Nanobody design against LolA

The target was the outer membrane lipoprotein carrier protein LolA from Flavobacteriaceae.

Target sequence, possibly one domain of the protein: MKNIIQTTFSIFIFLVICNSYGQKNYKFDKIVNNTFSTKYIPNQKHTNLFNTEDDSYHMQIYYSNDSLVSRIFDTKENIVHYFYIDKADSLKLKFIKTKSLKKFVKDYKFEFSEIKENKGSKEVIFKILNNRDKRIAKYKLKIKETEKKLFSIFKLSSLETLLFTEIIPSKNFLILKAKGINTNGKFVEYKLDSIEDINLNVELPE

Starting nanobody, numbered sequentially rather than by an antibody scheme: QVQLQESGGGLVQAGGSLRLSCAASGNTSGIFMMGWYRQAPGKEREFVAAIIGSVLKYYADSVKGRFTISRDNAKNTVYLQMNSLKPEDTAVYYCASNGGRYWGQGTQVTVSS

Predicted starting complex, target first:
């Protein structure tokens, strides 16, 4: 009786796990280009695609040697999907593989100042504190108030160590520029270069 | 569901310039990549240039430094500015997108010596 029950339970768990790796469908409604700079590596160009209604995933596109490649980071399933952009006979995303993504959740607190207007520019101070309320990062943000939650565009593209950590500002805004000292004590700059509406659906093979 | 229309080809002397245009129509909201291919007589179609969004640009080595791809965000139109043209650039030029399965008729570029 006990062995039969455990066998049945093990079969059920296996079937659930297999279904979790079934077909996955990713929808993107924004394509964004930004420039990211550090003291030693200025003017890094980044291209990312987002779903403004689901910040559990986003897509990077980048050029590696002679190939266009992309990755979809999925923090809900803790996986990353790899693609290349096939240029041989048409412009296509070609699936390569799926790998596990190491989950690393930070026990941090996040503070956003009131919006301050200065010469037609709207600014917010964004602070990251540890669990003992010590400030470990500070950013001066130039923002545009929006109806949609667009902070995730900056977070997912430029706060990579916080990929698994939820950050919810009290107000909705788009980050146009950010300057500050990150959690590693390094000066960084972010500039939004373009944001465009798209309607892209990426379906994975089984 | 996406239709692509190329224009701007013609006959030009070596060292000259041409500007190709490609207008996308239909359900264009899913287009995030557009580009140019070319096919010379007796040769396979080859990649020329691509633009992702409106900023990220890529070129075949044979045209890098001579050709410039750009995109007009308001019009769903991609352009290929072709400078310092060579007889080897003679081909039918085709527009492509990530949303299109169809090749248009193309636009002929002929570079004479």
């Amino acid at each position: 009786m006990k062995n039969i029950i455990q066998t049945t339970f093990s079969i059920f768990i296996f079937l659930v796990i297999c279904n979790s790796y079934g077909q996955k469908n990713y929808k993107f409604d924004k394509i964004v280009n930004n420039t990211f700079s550090t003291k030693y590596i200025p003017n890094q160009k980044h291209t990312n695609l987002f779903n403004t209604e689901d910040d559990s995933y986003h897509m990077q596109i980048y050029y590696s040697n002679d190939s266009l490649v992309s990755r979809i980071f999925d923090t809900k399933e803790n996986i990353v999907h790899y693609f290349y952009i096939d240029k041989a006979d048409s412009l296509k995303l070609k699936f390569i593989k799926t790998k596990s993504l190491k989950k690393f959740v930070k026990d941090y607190k996040f503070e956003f100042s009131e919006i301050k207007e200065n010469k037609g520019s709207k600014e917010v101070i964004f602070k990251i504190l540890n669990n003992r309320d010590k400030r470990i990062a500070k950013y001066k943000l130039k923002i545009k108030e929006t109806e949609k939650k667009l902070f995730s565009i900056f977070k997912l593209s430029s706060l990579e160590t916080l990929l698994f950590t939820e950050i919810i500002p009290s107000k909705n805004f788009l980050i146009l520029k950010a300057k500050g000292i990150n959690t590693n004590g390094k000066f960084v700059e972010y500039k939004l270069d373009s944001i465009e509406d798209i309607n892209l659906n990426v379906e994975l093979p089984e | 569901q996406v239709q692509l229309q190329e224009s701007g080809g013609g006959l030009v002397q070596a060292g000259g310039s041409l500007r190709l245009s490609c207008a996308a129509s239909g359900n264009t909201s899913g287009i995030f990549m557009m580009g140019w291919y070319r096919q010379a007589p007796g040769k396979e179609r080859e990649f020329v240039a691509a633009i992702i969004g409106s900023v990220l640009k890529y070129y075949a080595d044979s045209v890098k430094g001579r050709f410039t791809i750009s995109r007009d965000n308001a019009k769903n139109t991609v352009y290929l500015q072709m400078n310092s043209l060579k007889p080897e650039d003679t081909a039918v030029y085709y527009c492509a997108s990530n949303g299109g399965r169809y090749w248009g008729q193309g636009t002929q570029v002929t570079v004479s010596s």

All structures and effects on binding described here are a structure prediction model's presumably reasonable guesses, and none was measured.

1. The first candidate mutated the nanobody's Ser29 to Lys and Met33 to Trp, both in CDR1, and underperformed the starting design in silico. Ser29 had formed a backbone hydrogen bond with the target's Asn199, a loop residue that Lys29 only grazed. Met33 had rested against the target's Ile85 and Leu91, whereas Trp33 kept only Leu91. A rigid indole may fit there less well than a flexible methionine, but either mutation could have caused the decline. The starting design remained the running best.

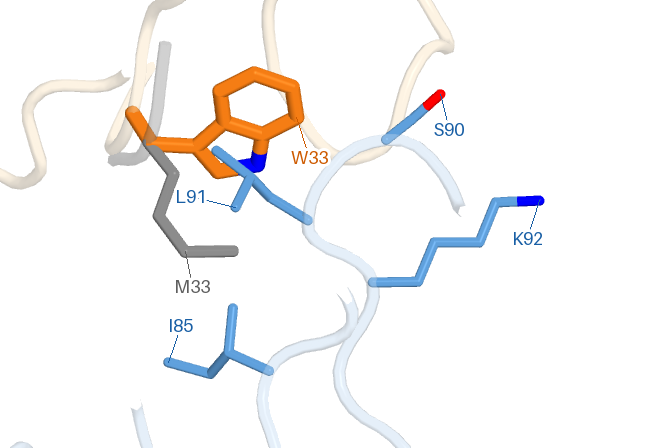
Met33 to Trp near the target's Ile85, Ser90, Leu91 and Lys92, with the old side chain in gray, the new one in orange and target residues in blue. The close-ups each come from a single predicted structure, whose polar contacts are dashed; the discussion ignores those that don't recur across predictions.

2. Mutating Met34 to Ile in CDR1 made no appreciable difference in silico. Both side chains made only marginal contact with the target's Leu91, so this exchange of hydrophobic residues probably had little interface to affect. The nanobody's Gly99 and Gly100 gained backbone hydrogen bonds with the target's Ser90, without evident benefit. The mutation was not kept.

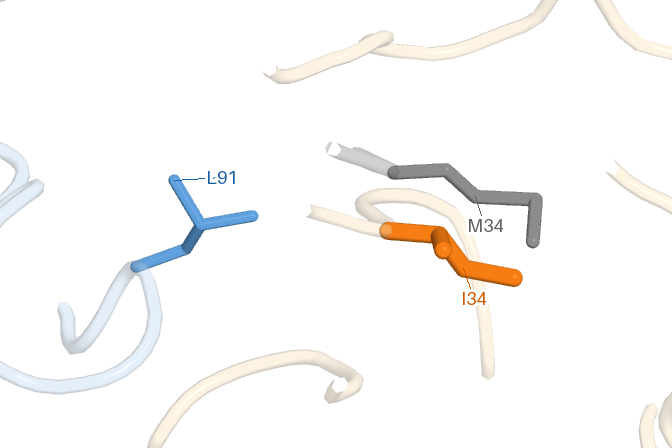
Met34 to Ile, shown with the target's Leu91.

3. With Phe32 mutated to Leu in CDR1, the candidate outperformed the running best in silico. Phe32 had lain against the target's Leu93 and Leu200. Leu32 kept Leu200 and traded Leu93 for Leu49 and Ile198, which suggests that a smaller, branched side chain settled among these aliphatic residues better than a flat ring. In CDR3, Arg101 also came into contact with the target's Asp89 and Ser90. This candidate became the running best.

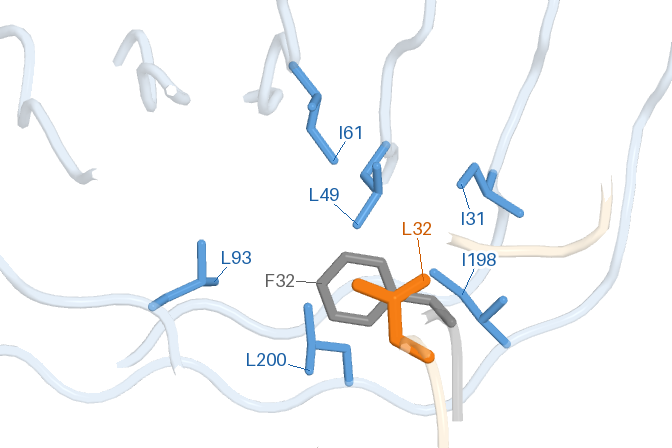
Phe32 to Leu among the target's Leu49, Leu93, Ile198 and Leu200.

4. Two CDR3 mutations, Asn98 to Ser and Arg101 to Pro, together outperformed the running best in silico. Asn98 had brushed the target's Leu91 and Leu200, and Ser98 brushed only Leu91. Pro101 kept the arginine's contact with the target's Ser90 but not with Asp89. Elsewhere, the nanobody's Gly30 gained a backbone hydrogen bond with the target's Asn199, and framework Tyr37 met the target's Leu91. Since the mutated residues themselves touched less, the benefit may have come from how the nanobody was seated, and neither could be credited alone. Both were carried forward.

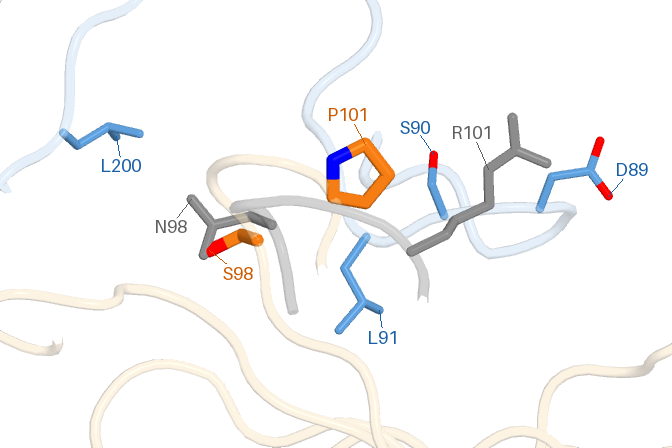
Asn98 to Ser and Arg101 to Pro, with the target's Asp89, Ser90, Leu91 and Leu200.

5. The candidate with Gly53 mutated to Ala in CDR2 underperformed the running best in silico by a wide margin. Gly53 had been in slight contact with the target's Ile31 and Glu196. Ala53 pressed against Ile31, and the neighboring Ser54 lost its backbone hydrogen bond to Glu196. These modest changes did not explain so large a drop. Possibly the loop needed a backbone conformation that favors glycine, or had no room for a methyl group. Gly53 stayed.

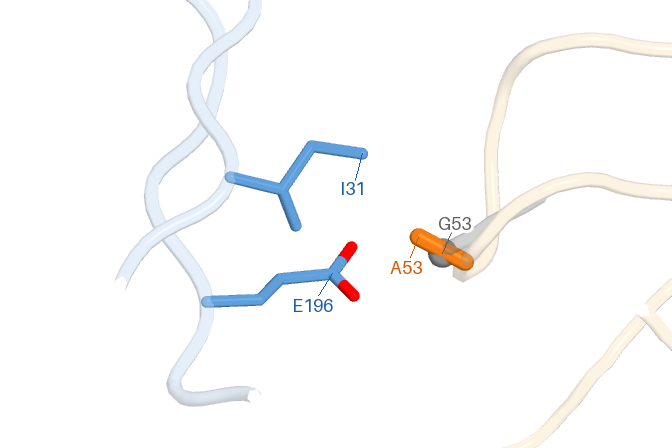
Gly53 to Ala, shown with the target's Ile31 and Glu196.

6. Leu32 to Thr in CDR1, combined with Tyr58 to Glu in CDR2, performed on a par with the running best in silico. Of the leucine's partners on the target, Thr32 kept Leu200 but lost Leu49 and Ile198. Glu58 preserved the tyrosine's contacts with the target's Leu68 and Lys87 and added a salt bridge to that lysine. A favorable charge pair may have offset poorer hydrophobic packing, although both mutations could also have been neutral. Neither was retained.

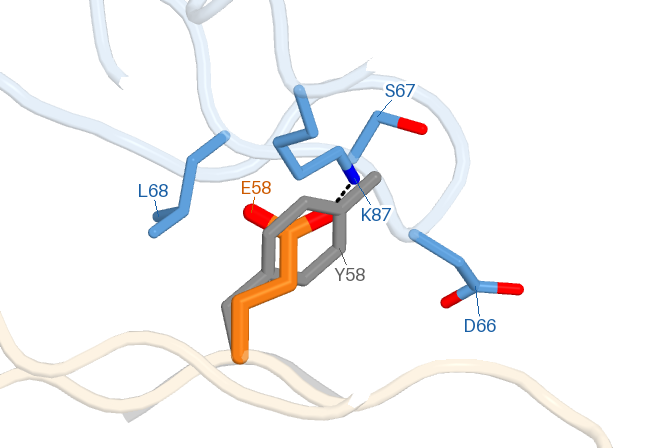
Tyr58 to Glu near the target's Asp66, Ser67, Leu68 and Lys87.

7. Pro101 to Asp in CDR3 left performance in silico essentially unchanged. Pro101 had sat against the target's Ser90, which Asp101 hardly reached. Neither that contact nor the rigidity of proline therefore seemed essential to the predicted binding. The running best kept its proline.

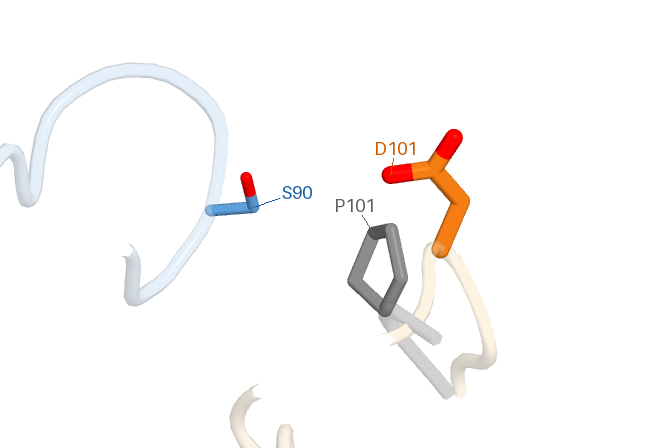
Pro101 to Asp, shown with the target's Ser90.

8. A candidate carrying Ser54 to Trp in CDR2 matched the running best in silico. Ser54 had hydrogen-bonded to the target's Glu196 through both backbone and side chain, while Trp54 merely skimmed it. Meanwhile, the nanobody's Leu32 and Ile52 gained contacts with the target's Ile61 and Leu68, respectively, and the backbone bond to the target's Asn199 passed from Gly30 to Ser29. Either the bonds to Glu196 contributed little or the new packing made up for them. The mutation was dropped.

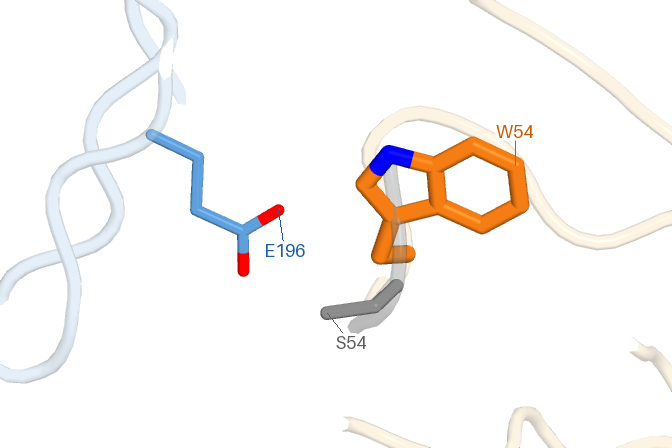
Ser54 to Trp, shown with the target's Glu196.

9. Mutating Gly30 to Val and Leu32 to Tyr in CDR1 gave a candidate that severely underperformed in silico. Val30 lacked the glycine's backbone hydrogen bond with the target's Asn199, though Ser29 took it over. Tyr32 touched the target's Ile61 and Leu200 but gave up Leu49 and Ile198. Hydrogen bonds from the nanobody's Tyr37 to the target's Ser90, and from the Ser54 backbone to the target's Glu196, also disappeared. A poorly fitting ring would agree with the earlier advantage of Leu over Phe, but a branched valine could equally have strained the loop. The running best was unchanged.

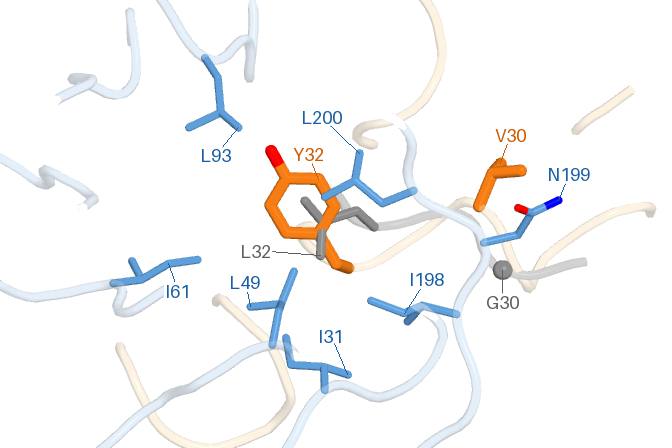
Gly30 to Val and Leu32 to Tyr, with the target's Leu49, Ile61, Ile198, Asn199 and Leu200.

10. Ser54 to Thr neither outperformed nor underperformed the running best in silico. Thr54 kept a side-chain hydrogen bond to the target's Glu196 and leaned against it, but lost the backbone bond. With Ser, Thr and Trp all faring alike, this CDR2 position appeared tolerant of both size and polarity. Ser54 was left in place.

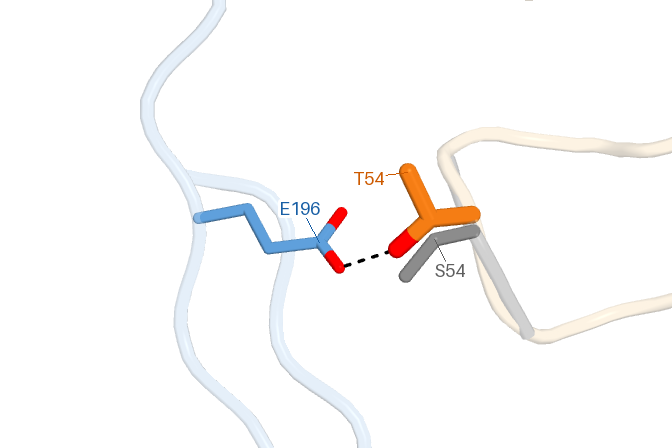
Ser54 to Thr, shown with the target's Glu196.

11. The CDR2 pair Ile52 to Ala and Tyr58 to Ser underperformed the running best in silico. Ile52 had lightly touched the target's Ile31, Ile61, Leu68 and Ile85, and Ala52 retained only a faint contact with Ile61. Ser58 kept the tyrosine's contact with Leu68 and formed hydrogen bonds to the target's Tyr63 and Lys87. The nanobody's Leu32 also shifted from the target's Leu200 toward Ile61. Removing hydrophobic bulk at position 52 may have cost more than the polar bonds returned, but the two effects could not be separated. Both mutations were discarded.

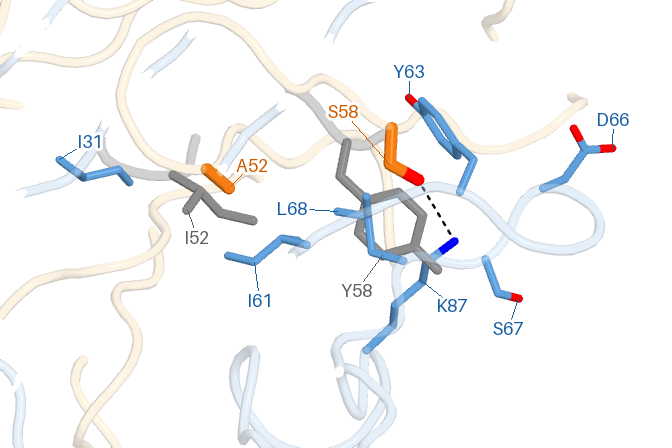
Ile52 to Ala and Tyr58 to Ser, with the target's Ile31, Ile61, Tyr63, Leu68 and Lys87.

12. Tyr58 to Asp, on its own, outperformed the running best in silico. Where the tyrosine had simply rested on the target's Leu68 and Lys87, Asp58 formed a salt bridge with Lys87, hydrogen-bonded to Tyr63 and packed against Tyr63 and Leu68. The nanobody's Leu32 also reached the target's Ile61, while the Ser54 backbone bond to the target's Glu196 was lost. A short carboxylate seemed well placed to serve both the lysine and the tyrosine. Glu had made the salt bridge without the bond to Tyr63, and Ser had offered no charge, though both had been tested alongside other mutations. Asp58 joined the running best.

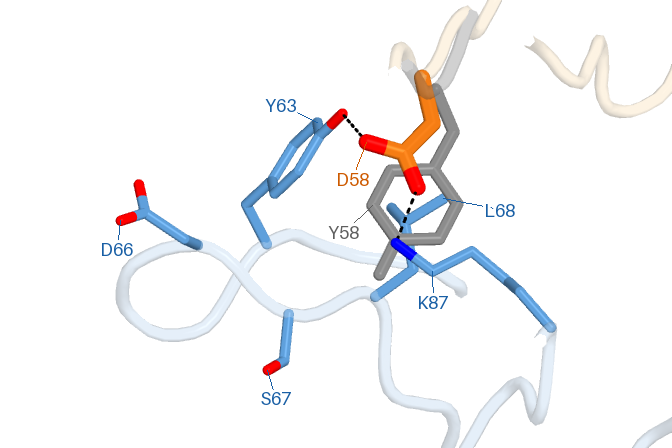
Tyr58 to Asp near the target's Tyr63, Leu68 and Lys87.

13. With Lys57 mutated to Leu in CDR2, the candidate underperformed markedly in silico. The backbone of Lys57 had hydrogen-bonded to the target's Tyr63, and Leu57 lost this bond while packing against the target's Leu68. In CDR1, Ser29 lost its backbone bond with the target's Asn199, and Leu32 came away from the target's Leu49 and Ile61. A hydrophobic side chain here may have drawn CDR2 out of position and shifted the wider interface. Lys57 was retained.

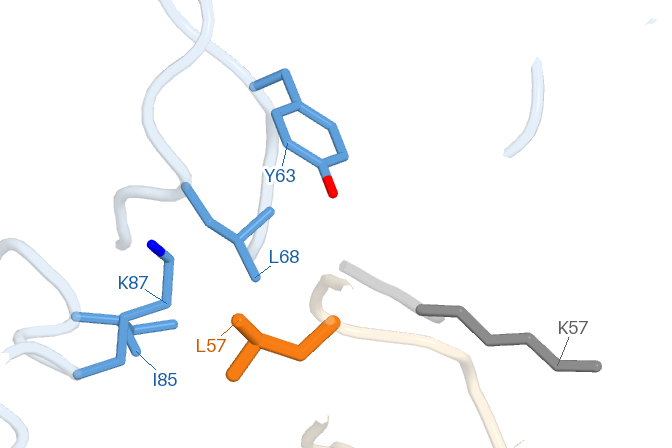
Lys57 to Leu, with the target's Tyr63, Leu68, Ile85 and Lys87.

14. Lys57 to Leu, this time with Ser98 to Gln in CDR3, also underperformed heavily in silico. Leu57 again exchanged the bond to the target's Tyr63 for contact with Leu68, and Leu32 again lost the target's Leu49 and Ile61. Gln98 lay against the target's Leu91, as Ser98 did in the running best. Since Leu57 alone had produced a large decline, it was the likely cause, and the glutamine did not rescue it. Neither mutation was adopted.

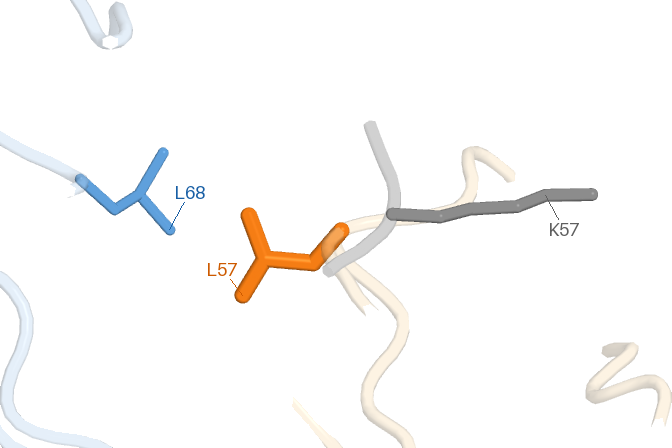
Lys57 to Leu, shown with the target's Leu68.

15. For Lys57 to Arg, performance in silico was level with the running best. Arg57 preserved the backbone hydrogen bond to the target's Tyr63, and no other contact changed. A long, positively charged side chain thus appeared compatible with the backbone placement that leucine had disturbed. The mutation was not carried forward.

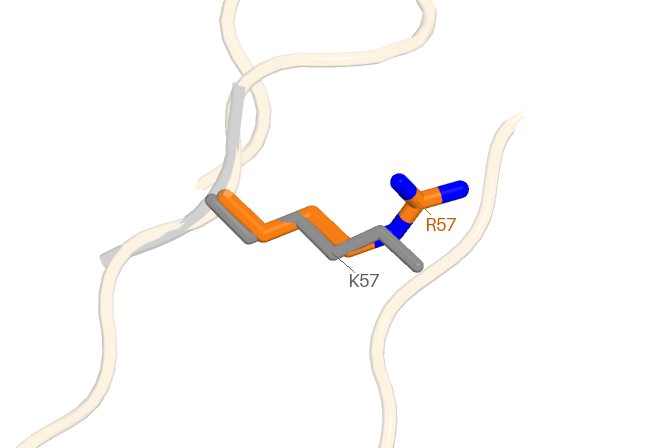
Lys57 to Arg, with no target residue close enough to be drawn.

Candidate 12 was the best overall and far outperformed the starting design in silico, with a confidently predicted interface. It carried Phe32 to Leu, Tyr58 to Asp, Asn98 to Ser and Arg101 to Pro.

Final sequence: QVQLQESGGGLVQAGGSLRLSCAASGNTSGILMMGWYRQAPGKEREFVAAIIGSVLKDYADSVKGRFTISRDNAKNTVYLQMNSLKPEDTAVYYCASSGGPYWGQGTQVTVSS

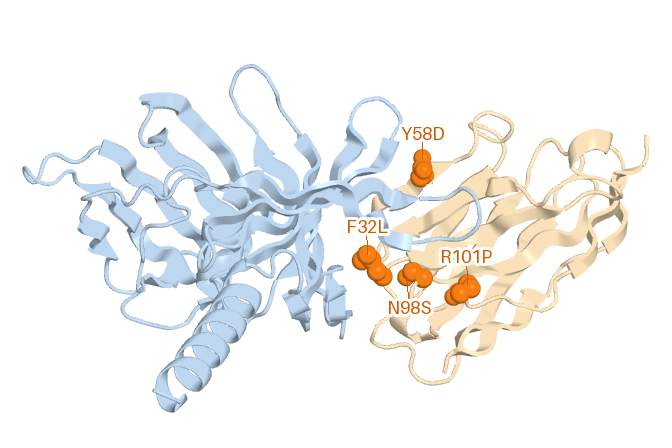
The whole final complex, with the target in pale blue, the nanobody in pale orange and side chains that differ from the start as orange spheres.

Against this target, the predictions favored aliphatic packing combined with a well-placed negative charge. The clearest preferences were for Leu at nanobody position 32, among the target's Leu49, Ile61, Ile198 and Leu200, and Asp at position 58, engaging the target's Lys87 and Tyr63. In CDR2 they also favored Gly at 53 and Lys or Arg at 57, whose backbone bonded to Tyr63.

The nanobody's Met33 and Ile52 supplied further hydrophobic contact around the target's Ile85, though they were mutated only in pairs with other residues. Framework Tyr37, Phe47 and Trp103, never varied, held the target's loop from Lys87 to Leu91, and the CDR1 backbone bonded to the target's Asn199. Ser98 and Pro101 helped as a pair, while nanobody positions 34, 54 and 101 tolerated the substitutions tried. The predictions argued most strongly against Ala at 53, Leu at 57 and the combination of Val30 with Tyr32, and more tentatively against aromatic rings at 32 or 33 and a small side chain at 52.